Engineer: This site on a DUF7882 domain-containing protein from Agromyces mixes greasy helical side chains with several arginines and a stretch of loop backbone. How does a binder cover the hydrocarbon while satisfying the polar groups?

The target is: MGTLHVGRITRIDLPDIVLAHVHAVVIAKLRIHEPVLVGWISPEGHRDEVLVHPTMPVVVNYDADDRIGLVRDWLERLMRSANGVGGLQLTPEAIEELAAIGGTRVDAGAPAPAS

The starting 94-residue minibinder is: DRLFYAFVAARTPEERRDAARAFQDFAQELRDRAEAGEDLQIFFYDKRTDSFREVTLDQLPGIPEDLPEGVFILLAFDADGRQVGMIVVEVPPQ

A model of the two together, with the target as the first chain:
Amino acid sequence: MGTLHVGRITRIDLPDIVLAHVHAVVIAKLRIHEPVLVGWISPEGHRDEVLVHPTMPVVVNYDADDRIGLVRDWLERLMRSANGVGGLQLTPEAIEELAAIGGTRVDAGAPAPAS
Amino acid sequence: DRLFYAFVAARTPEERRDAARAFQDFAQELRDRAEAGEDLQIFFYDKRTDSFREVTLDQLPGIPEDLPEGVFILLAFDADGRQVGMIVVEVPPQ
């Protein structure tokens, strides 16, 4: 499990593959000067949210030194969520879905569709 | 392993040419790192359509001087999924 830190008051535990995708999207939003709402479910089952403002530090800590391949479809879906009114919602279902796709990414040379 | 970030507004024809040069300089830095043996993933994001494309360095044609209105982002990551660079080009309405 890796950790997303926002400011000094928020910690969100995420699998490393999910963390990489979320970090990429959050940084892109902040670099275009847009705040991003990030929501998640705490380990205690509470619905928590943070508005990540461009002036806040964002730090990522990865758990392992494993290689991480980013998945285009997930970057796109996460960015669309981040651009929406509800923000980037990291529900357990979304996290499980992303982690499963990343963990089963075909490394046997199966072609990704060319765009 | 230093991150490269650039944000370029391209309102005038001169600013569009400057953005095209910055984009080319960024692409050349990525090519130089790949030639040095780094394993890179590169994505192109078009905010107009909320779409990402994964691209190779050979698939990056020169950025045309006639960029449409919009926000465009080139993102680069190393083999560990860590961002090594990013360039944002914003073309506002005239």

Analyst: Every structure and outcome here is computed, and none is measured. Each step mutates the template, meaning the best design so far. Mutated residues are the binder's, and the residues they touch are the target's.

Engineer: Phe43, on strand 2, rests against Leu70, Arg72 and Leu75. Is Phe43 to Trp better, worse or the same?

Analyst: Far worse in the prediction, with no reliable binding pose. The larger indole probably fits this spot poorly.

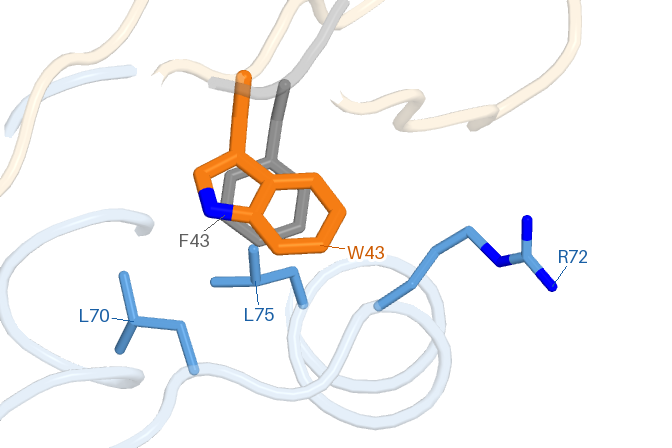
Phe43 to Trp beside target Leu70, Arg72 and Leu75, with the old side chain gray, the new one orange and target residues blue. Only one of the repeated predictions is pictured each time, with dashes for its possible hydrogen bonds; the text goes by what most predictions agree on, which may be fewer bonds.

Engineer: Tyr45 touches Met79 and hydrogen-bonds to Asn83, while Arg53 grazes Arg72. What do Tyr45 to Trp and Arg53 to Gln do to affinity?

Analyst: They lower predicted affinity. Trp45 meets Lys29, Ile32 and Met79 but loses the Asn83 bond, and Gln53 brushes Glu76. The binder shifts, gaining some contacts while losing others, including its Asp39 salt bridge to target Arg67. The bulkier ring may drive that shift.

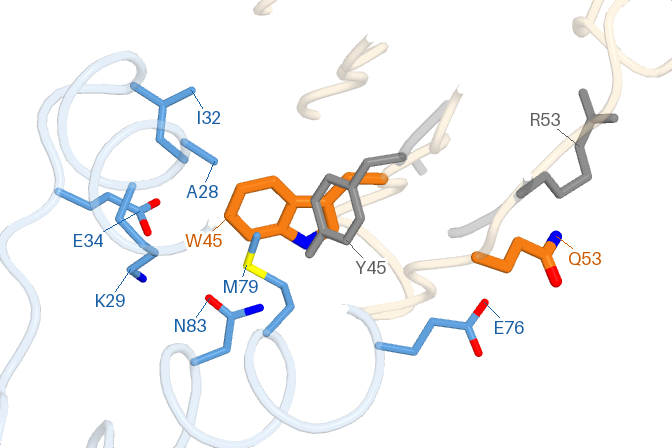
Tyr45 to Trp and Arg53 to Gln, with target Lys29, Ile32, Glu76, Met79 and Asn83.

Engineer: Back at the ring against Leu70, Arg72 and Leu75, would Phe43 to Leu be preferred over the template?

Analyst: No, the template is predicted to bind far better, and the variant has no credible pose. Since both Trp and Leu fare badly, phenylalanine's size and flat shape seem to matter.

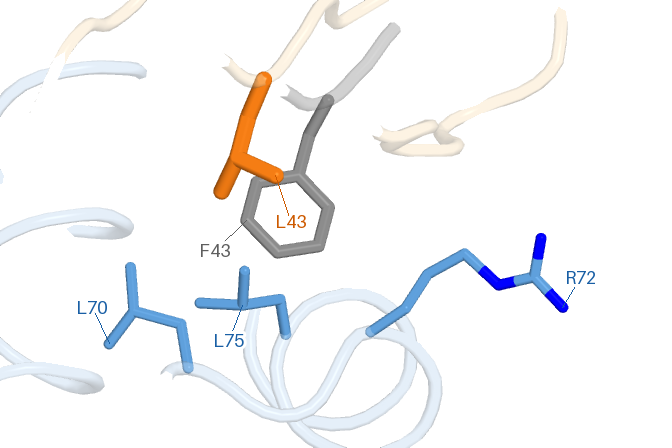
Phe43 to Leu, with target Leu70, Arg72 and Leu75.

Engineer: Loop residue Arg82 leans on Tyr62, and Val88, on strand 5, touches Ile32. How does Arg82 to Ser with Val88 to Leu fare?

Analyst: Far worse, as modelled, with no dependable placement. Losing the Tyr62 contact or crowding Ile32 could be responsible.

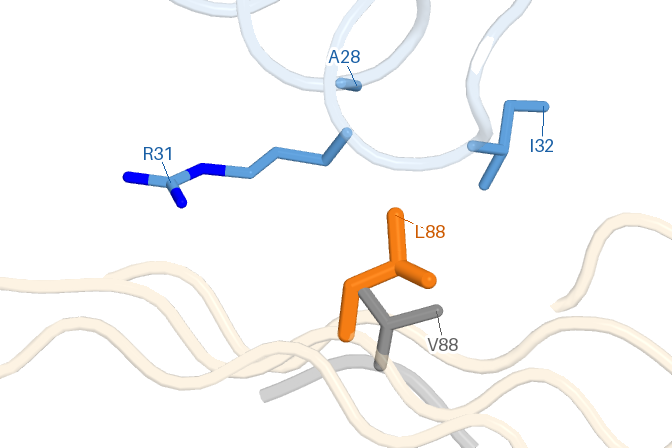
Val88 to Leu, with target Ala28, Arg31 and Ile32.

Engineer: Glu54, on strand 3, only skims Arg72. Does Glu54 to Leu do anything at all?

Analyst: Yes, it greatly weakens predicted binding and leaves the pose uncertain. So faint a contact hardly explains that, though charge attraction to Arg72 may contribute.

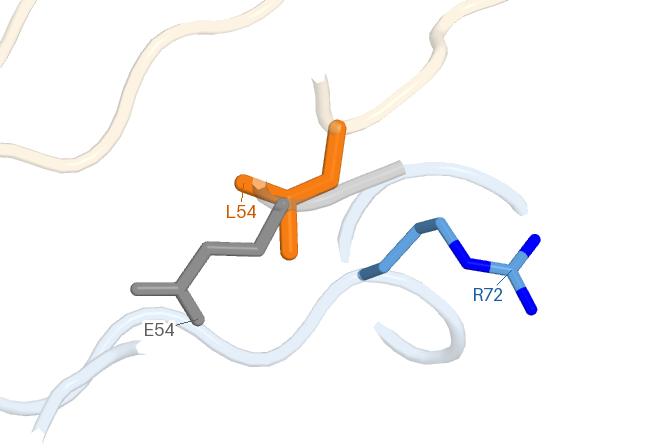
Glu54 to Leu, with target Arg72.

Engineer: Ser51, on the same strand, just reaches Glu76. Does Ser51 to Thr impair binding?

Analyst: No, it improves predicted binding and joins the template. Thr51 lightly touches both Glu76 and Arg80. The contact change is small, so threonine's preference for strands may be part of the reason.

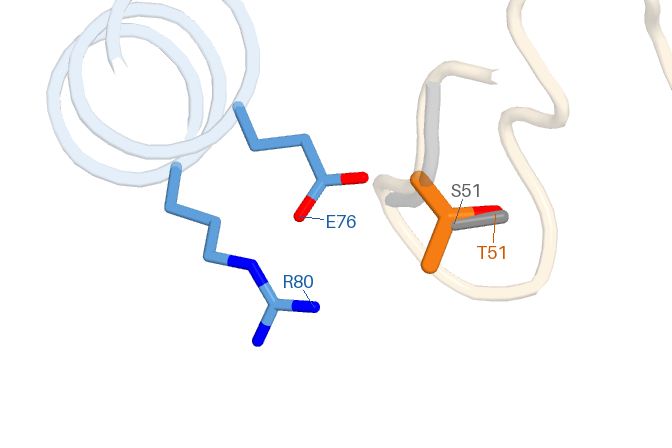
Ser51 to Thr, with target Glu76 and Arg80.

Engineer: Asp50 lies against Arg80, with a backbone hydrogen bond there and a hydrogen bond to Asn83. Glu54 skims Arg72. Is Asp50 to Asn with Glu54 to Gly better, worse or the same?

Analyst: Worse, by prediction. Asn50 keeps Asn83 but loses Arg80, and Gly54 makes no lasting contact, although binder Gln41 gains a bond to target Ile68's backbone. Removing two acids near arginines may hurt, as may glycine's flexibility.

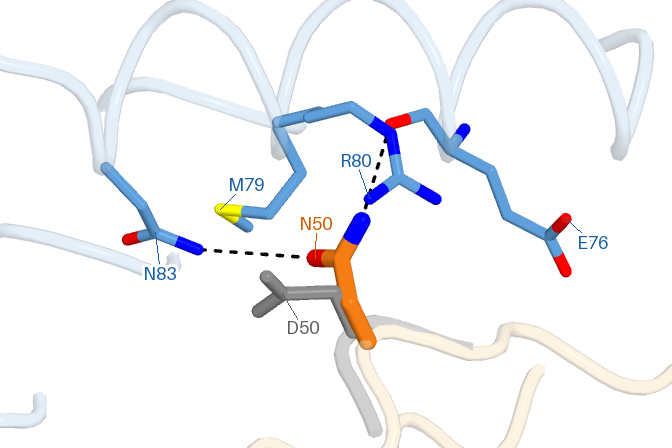
Asp50 to Asn, with target Glu76, Met79, Arg80 and Asn83.

Engineer: Tyr5, on strand 1, lies against Arg31. Tell me what Tyr5 to Glu does to affinity.

Analyst: It raises predicted affinity and is carried forward. Glu5 forms a salt bridge with Arg31, suggesting that an opposite charge serves better here than a ring.

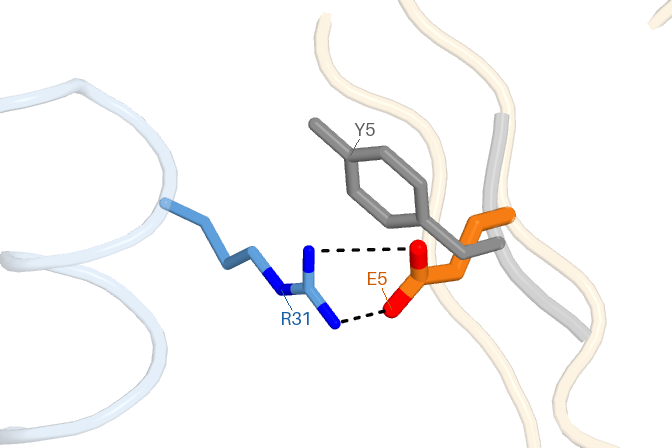
Tyr5 to Glu, with target Arg31.

Engineer: The binder's own Leu75, on strand 4, has no steady partner, and loop residue Gly81 grazes Ile68. Would Leu75 to Gln with Gly81 to Ala be preferred?

Analyst: Yes, it is expected to bind better, and both enter the template. Gln75 hydrogen-bonds to Ala24's backbone and Ala81 nestles against Ile68 and Leu70, while binder Gln41 loses touch with target Gly69. The new bond, the added methyl or both could explain the gain.

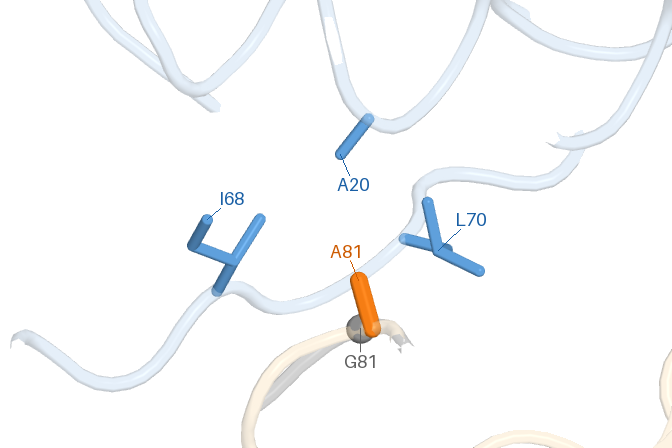
Gly81 to Ala, with target Ala20, Ile68 and Leu70.

Engineer: Met86, on strand 5, contacts Arg31. How does Met86 to Val fare?

Analyst: About equally in the prediction, so Met86 stays. Valine still reaches Arg31, and binder Gln41 regains target Gly69. A shorter hydrophobic side chain apparently suffices.

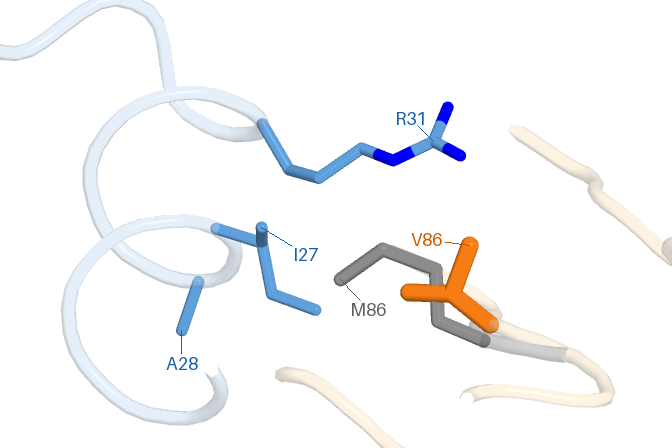
Met86 to Val, with target Ile27, Ala28 and Arg31.

Engineer: Loop residue Asp39 salt-bridges Arg67, and Gln41 sits against Leu70, bonding to its backbone. Do Asp39 to Arg and Gln41 to Glu change anything?

Analyst: Yes, they sharply weaken modelled binding, and no convincing pose emerges. Arg39 would face a like charge, and Glu41 lacks glutamine's side-chain hydrogen-bond donor. Either could be costly.

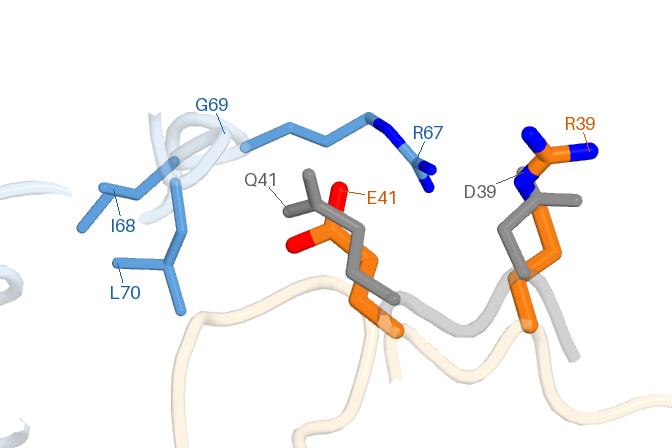
Asp39 to Arg and Gln41 to Glu, with target Arg67, Ile68, Gly69 and Leu70.

Engineer: Ile73, on strand 4, presses against Ala28 and Ile32. Does Ile73 to Tyr impair binding?

Analyst: Yes, predicted binding is severely impaired, with no trustworthy pose. There is probably too little room against this helix for a long, polar-tipped ring.

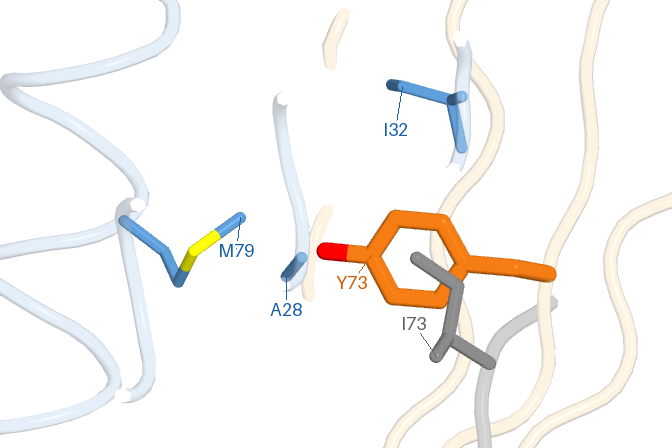
Ile73 to Tyr, with target Ala28, Ile32 and Met79.

Engineer: Glu35, in the binder's helix, has no regular target contact. Is Glu35 to Asp better, worse or the same?

Analyst: About the same, as computed, and the template stands. Asp35 also has no steady partner, so shortening the acid presumably matters little.

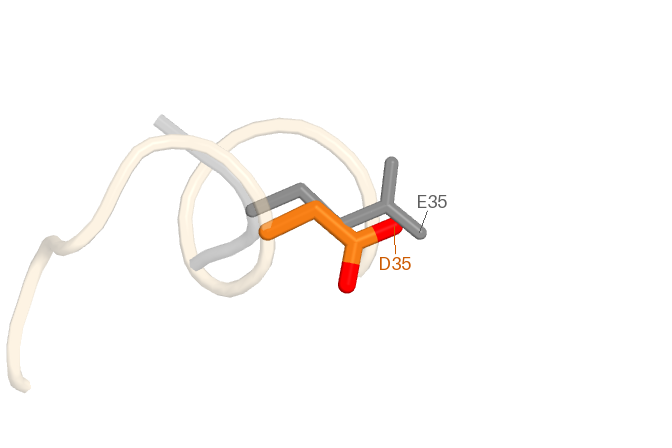
Glu35 to Asp, with no target residue near enough to draw.

Engineer: Asp50 engages Arg80 and Asn83. What does Asp50 to Glu do to affinity?

Analyst: It leaves predicted affinity about unchanged, so Asp50 remains. Glu50 preserves the packing and both hydrogen bonds, suggesting that either acid fits.

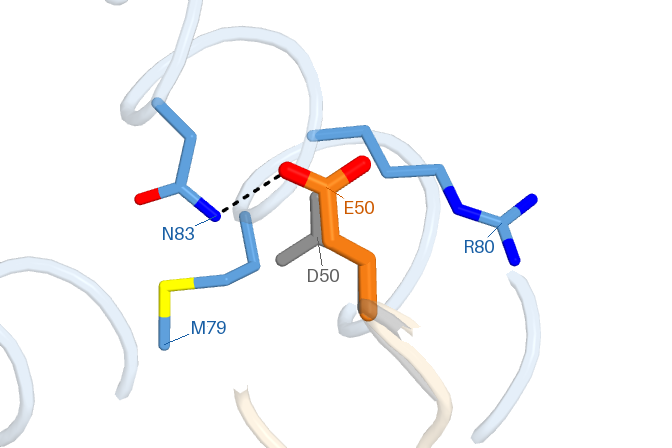
Asp50 to Glu, with target Met79, Arg80 and Asn83.

Engineer: Phe77, on strand 4, covers Ala24 and Leu70, while Arg82 now lacks a steady contact. Would Phe77 to Leu with Arg82 to Tyr be preferred?

Analyst: No, the prediction strongly favors the template and cannot place the variant reliably. Leucine may underfill the ring's space, but Tyr82 could share the blame.

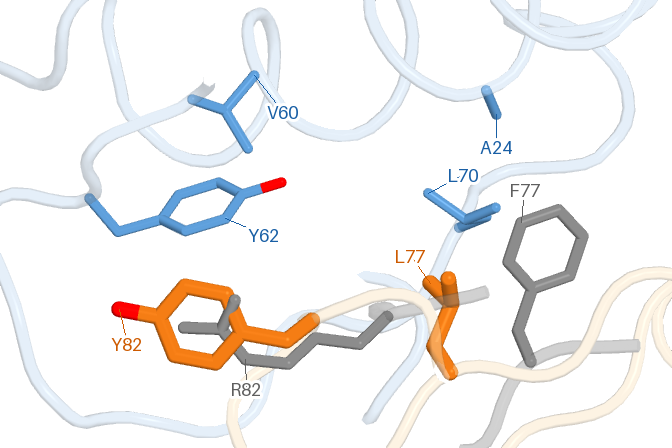
Phe77 to Leu and Arg82 to Tyr, with target Ala24, Val60, Tyr62 and Leu70.

Engineer: Gln41, on strand 2, touches Leu70 and bonds to its backbone. How does Gln41 to Ala fare alone?

Analyst: Far worse, as modelled. Ala41 makes no persistent contact. A methyl can neither reach as far nor hydrogen-bond, which points to glutamine as an anchor on the target loop.

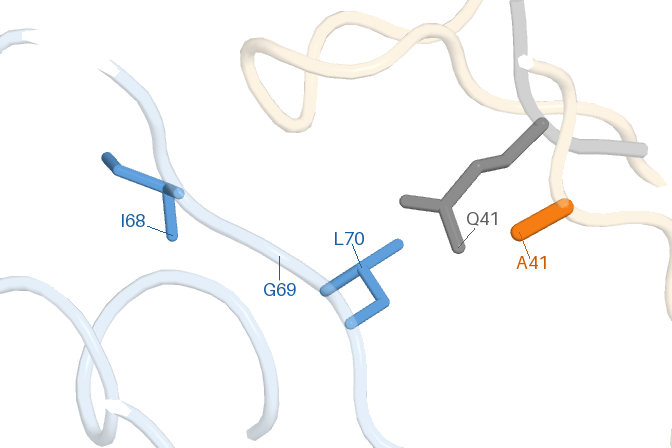
Gln41 to Ala, with target Ile68, Gly69 and Leu70.

Engineer: Phe7, on strand 1, rests on Arg31. Does Phe7 to Leu do anything?

Analyst: Not really, it is predicted to be neutral and is not kept. Leu7 loses the contact, so that packing appears dispensable.

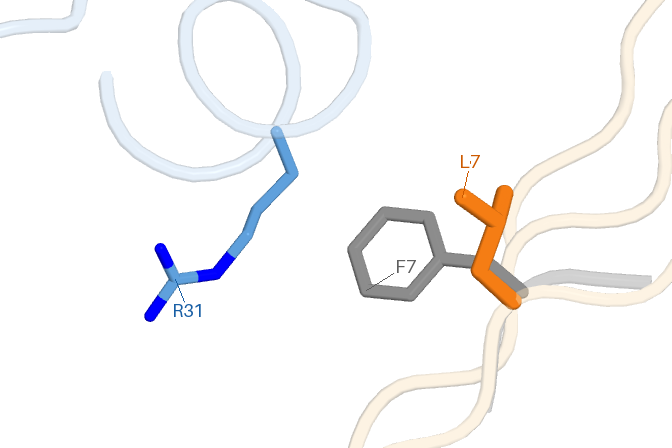
Phe7 to Leu, with target Arg31.

Engineer: Gln75 bonds to Ala24's backbone, and Phe77 covers Ala24 and Leu70. Does Gln75 to Asn with Phe77 to Lys impair binding?

Analyst: Yes, predicted binding falls steeply, with no secure pose. The shorter amide may miss the backbone, and lysine would bring charge onto a greasy patch. Their effects cannot be separated.

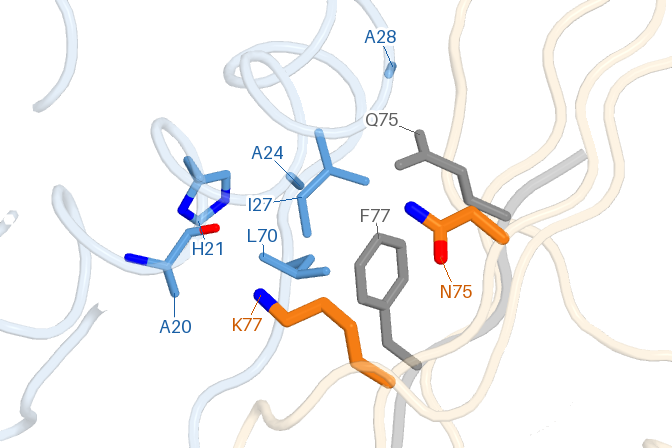
Gln75 to Asn and Phe77 to Lys laid onto the template's pose, with target Ala20, His21, Ala24, Ile27, Ala28 and Leu70.

Engineer: Loop residue Ala79 touches Arg67 and shares a backbone-to-backbone hydrogen bond with Ile68. Is Ala79 to Glu better, worse or the same?

Analyst: About the same by prediction, so Ala79 stays. Glu79 keeps both contacts without adding a salt bridge. This position probably works mainly through its backbone.

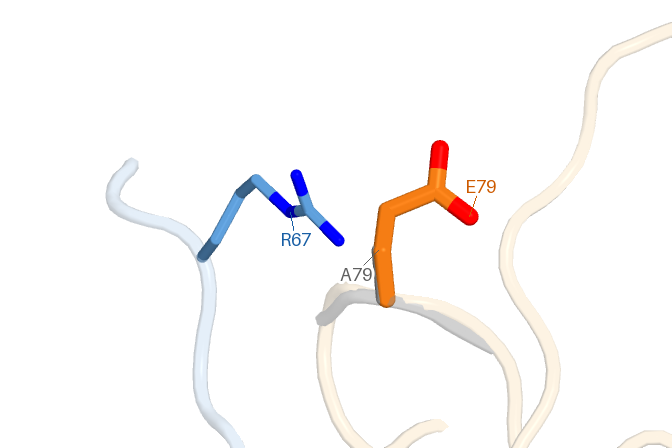
Ala79 to Glu, with target Arg67.

Engineer: Which design comes out best overall?

Analyst: The one carrying Tyr5 to Glu, Ser51 to Thr, Leu75 to Gln and Gly81 to Ala. It is predicted to bind far better than the start, with a confidently modelled interface.

Its sequence is: DRLFEAFVAARTPEERRDAARAFQDFAQELRDRAEAGEDLQIFFYDKRTDTFREVTLDQLPGIPEDLPEGVFILQAFDADARQVGMIVVEVPPQ

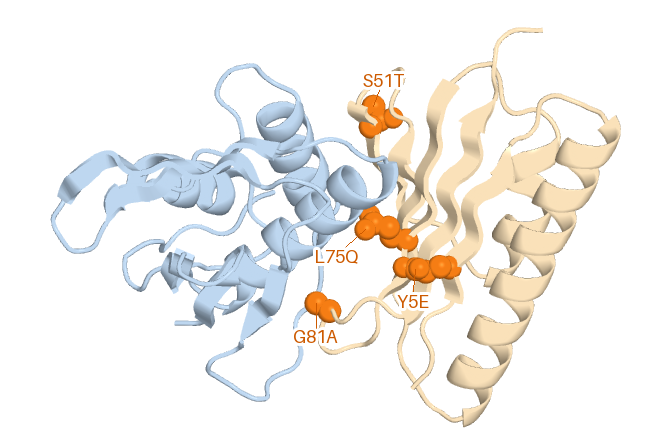
The final complex, with the target pale blue, the binder pale orange and side chains that differ from the start as orange spheres.

Engineer: So what does this target want from a binder?

Analyst: The predictions favor a closely fitted hydrophobic center: binder Phe43 against target Leu70, Arg72 and Leu75, and binder Ile73 against target Ala28 and Ile32. Binder Tyr45, Phe77 and Val88 extend that surface and look worth keeping, though their evidence comes from paired mutations. Binder Phe52 also makes broad contact but is untested.

Around that center, they favor binder acids at 5, 39 and 50, facing target Arg31, Arg67 and Arg80, and glutamines at 41 and 75, reaching the backbone of target Leu70 and Ala24. The binder's Glu54 and Thr51 are preferred too, as is Ala81 together with Gln75. Binder positions 7, 35, 79 and 86 tolerate the substitutions tried. The predictions argue against resizing the binder's Phe43, enlarging Ile73, truncating Gln41 or removing acids near the target's arginines.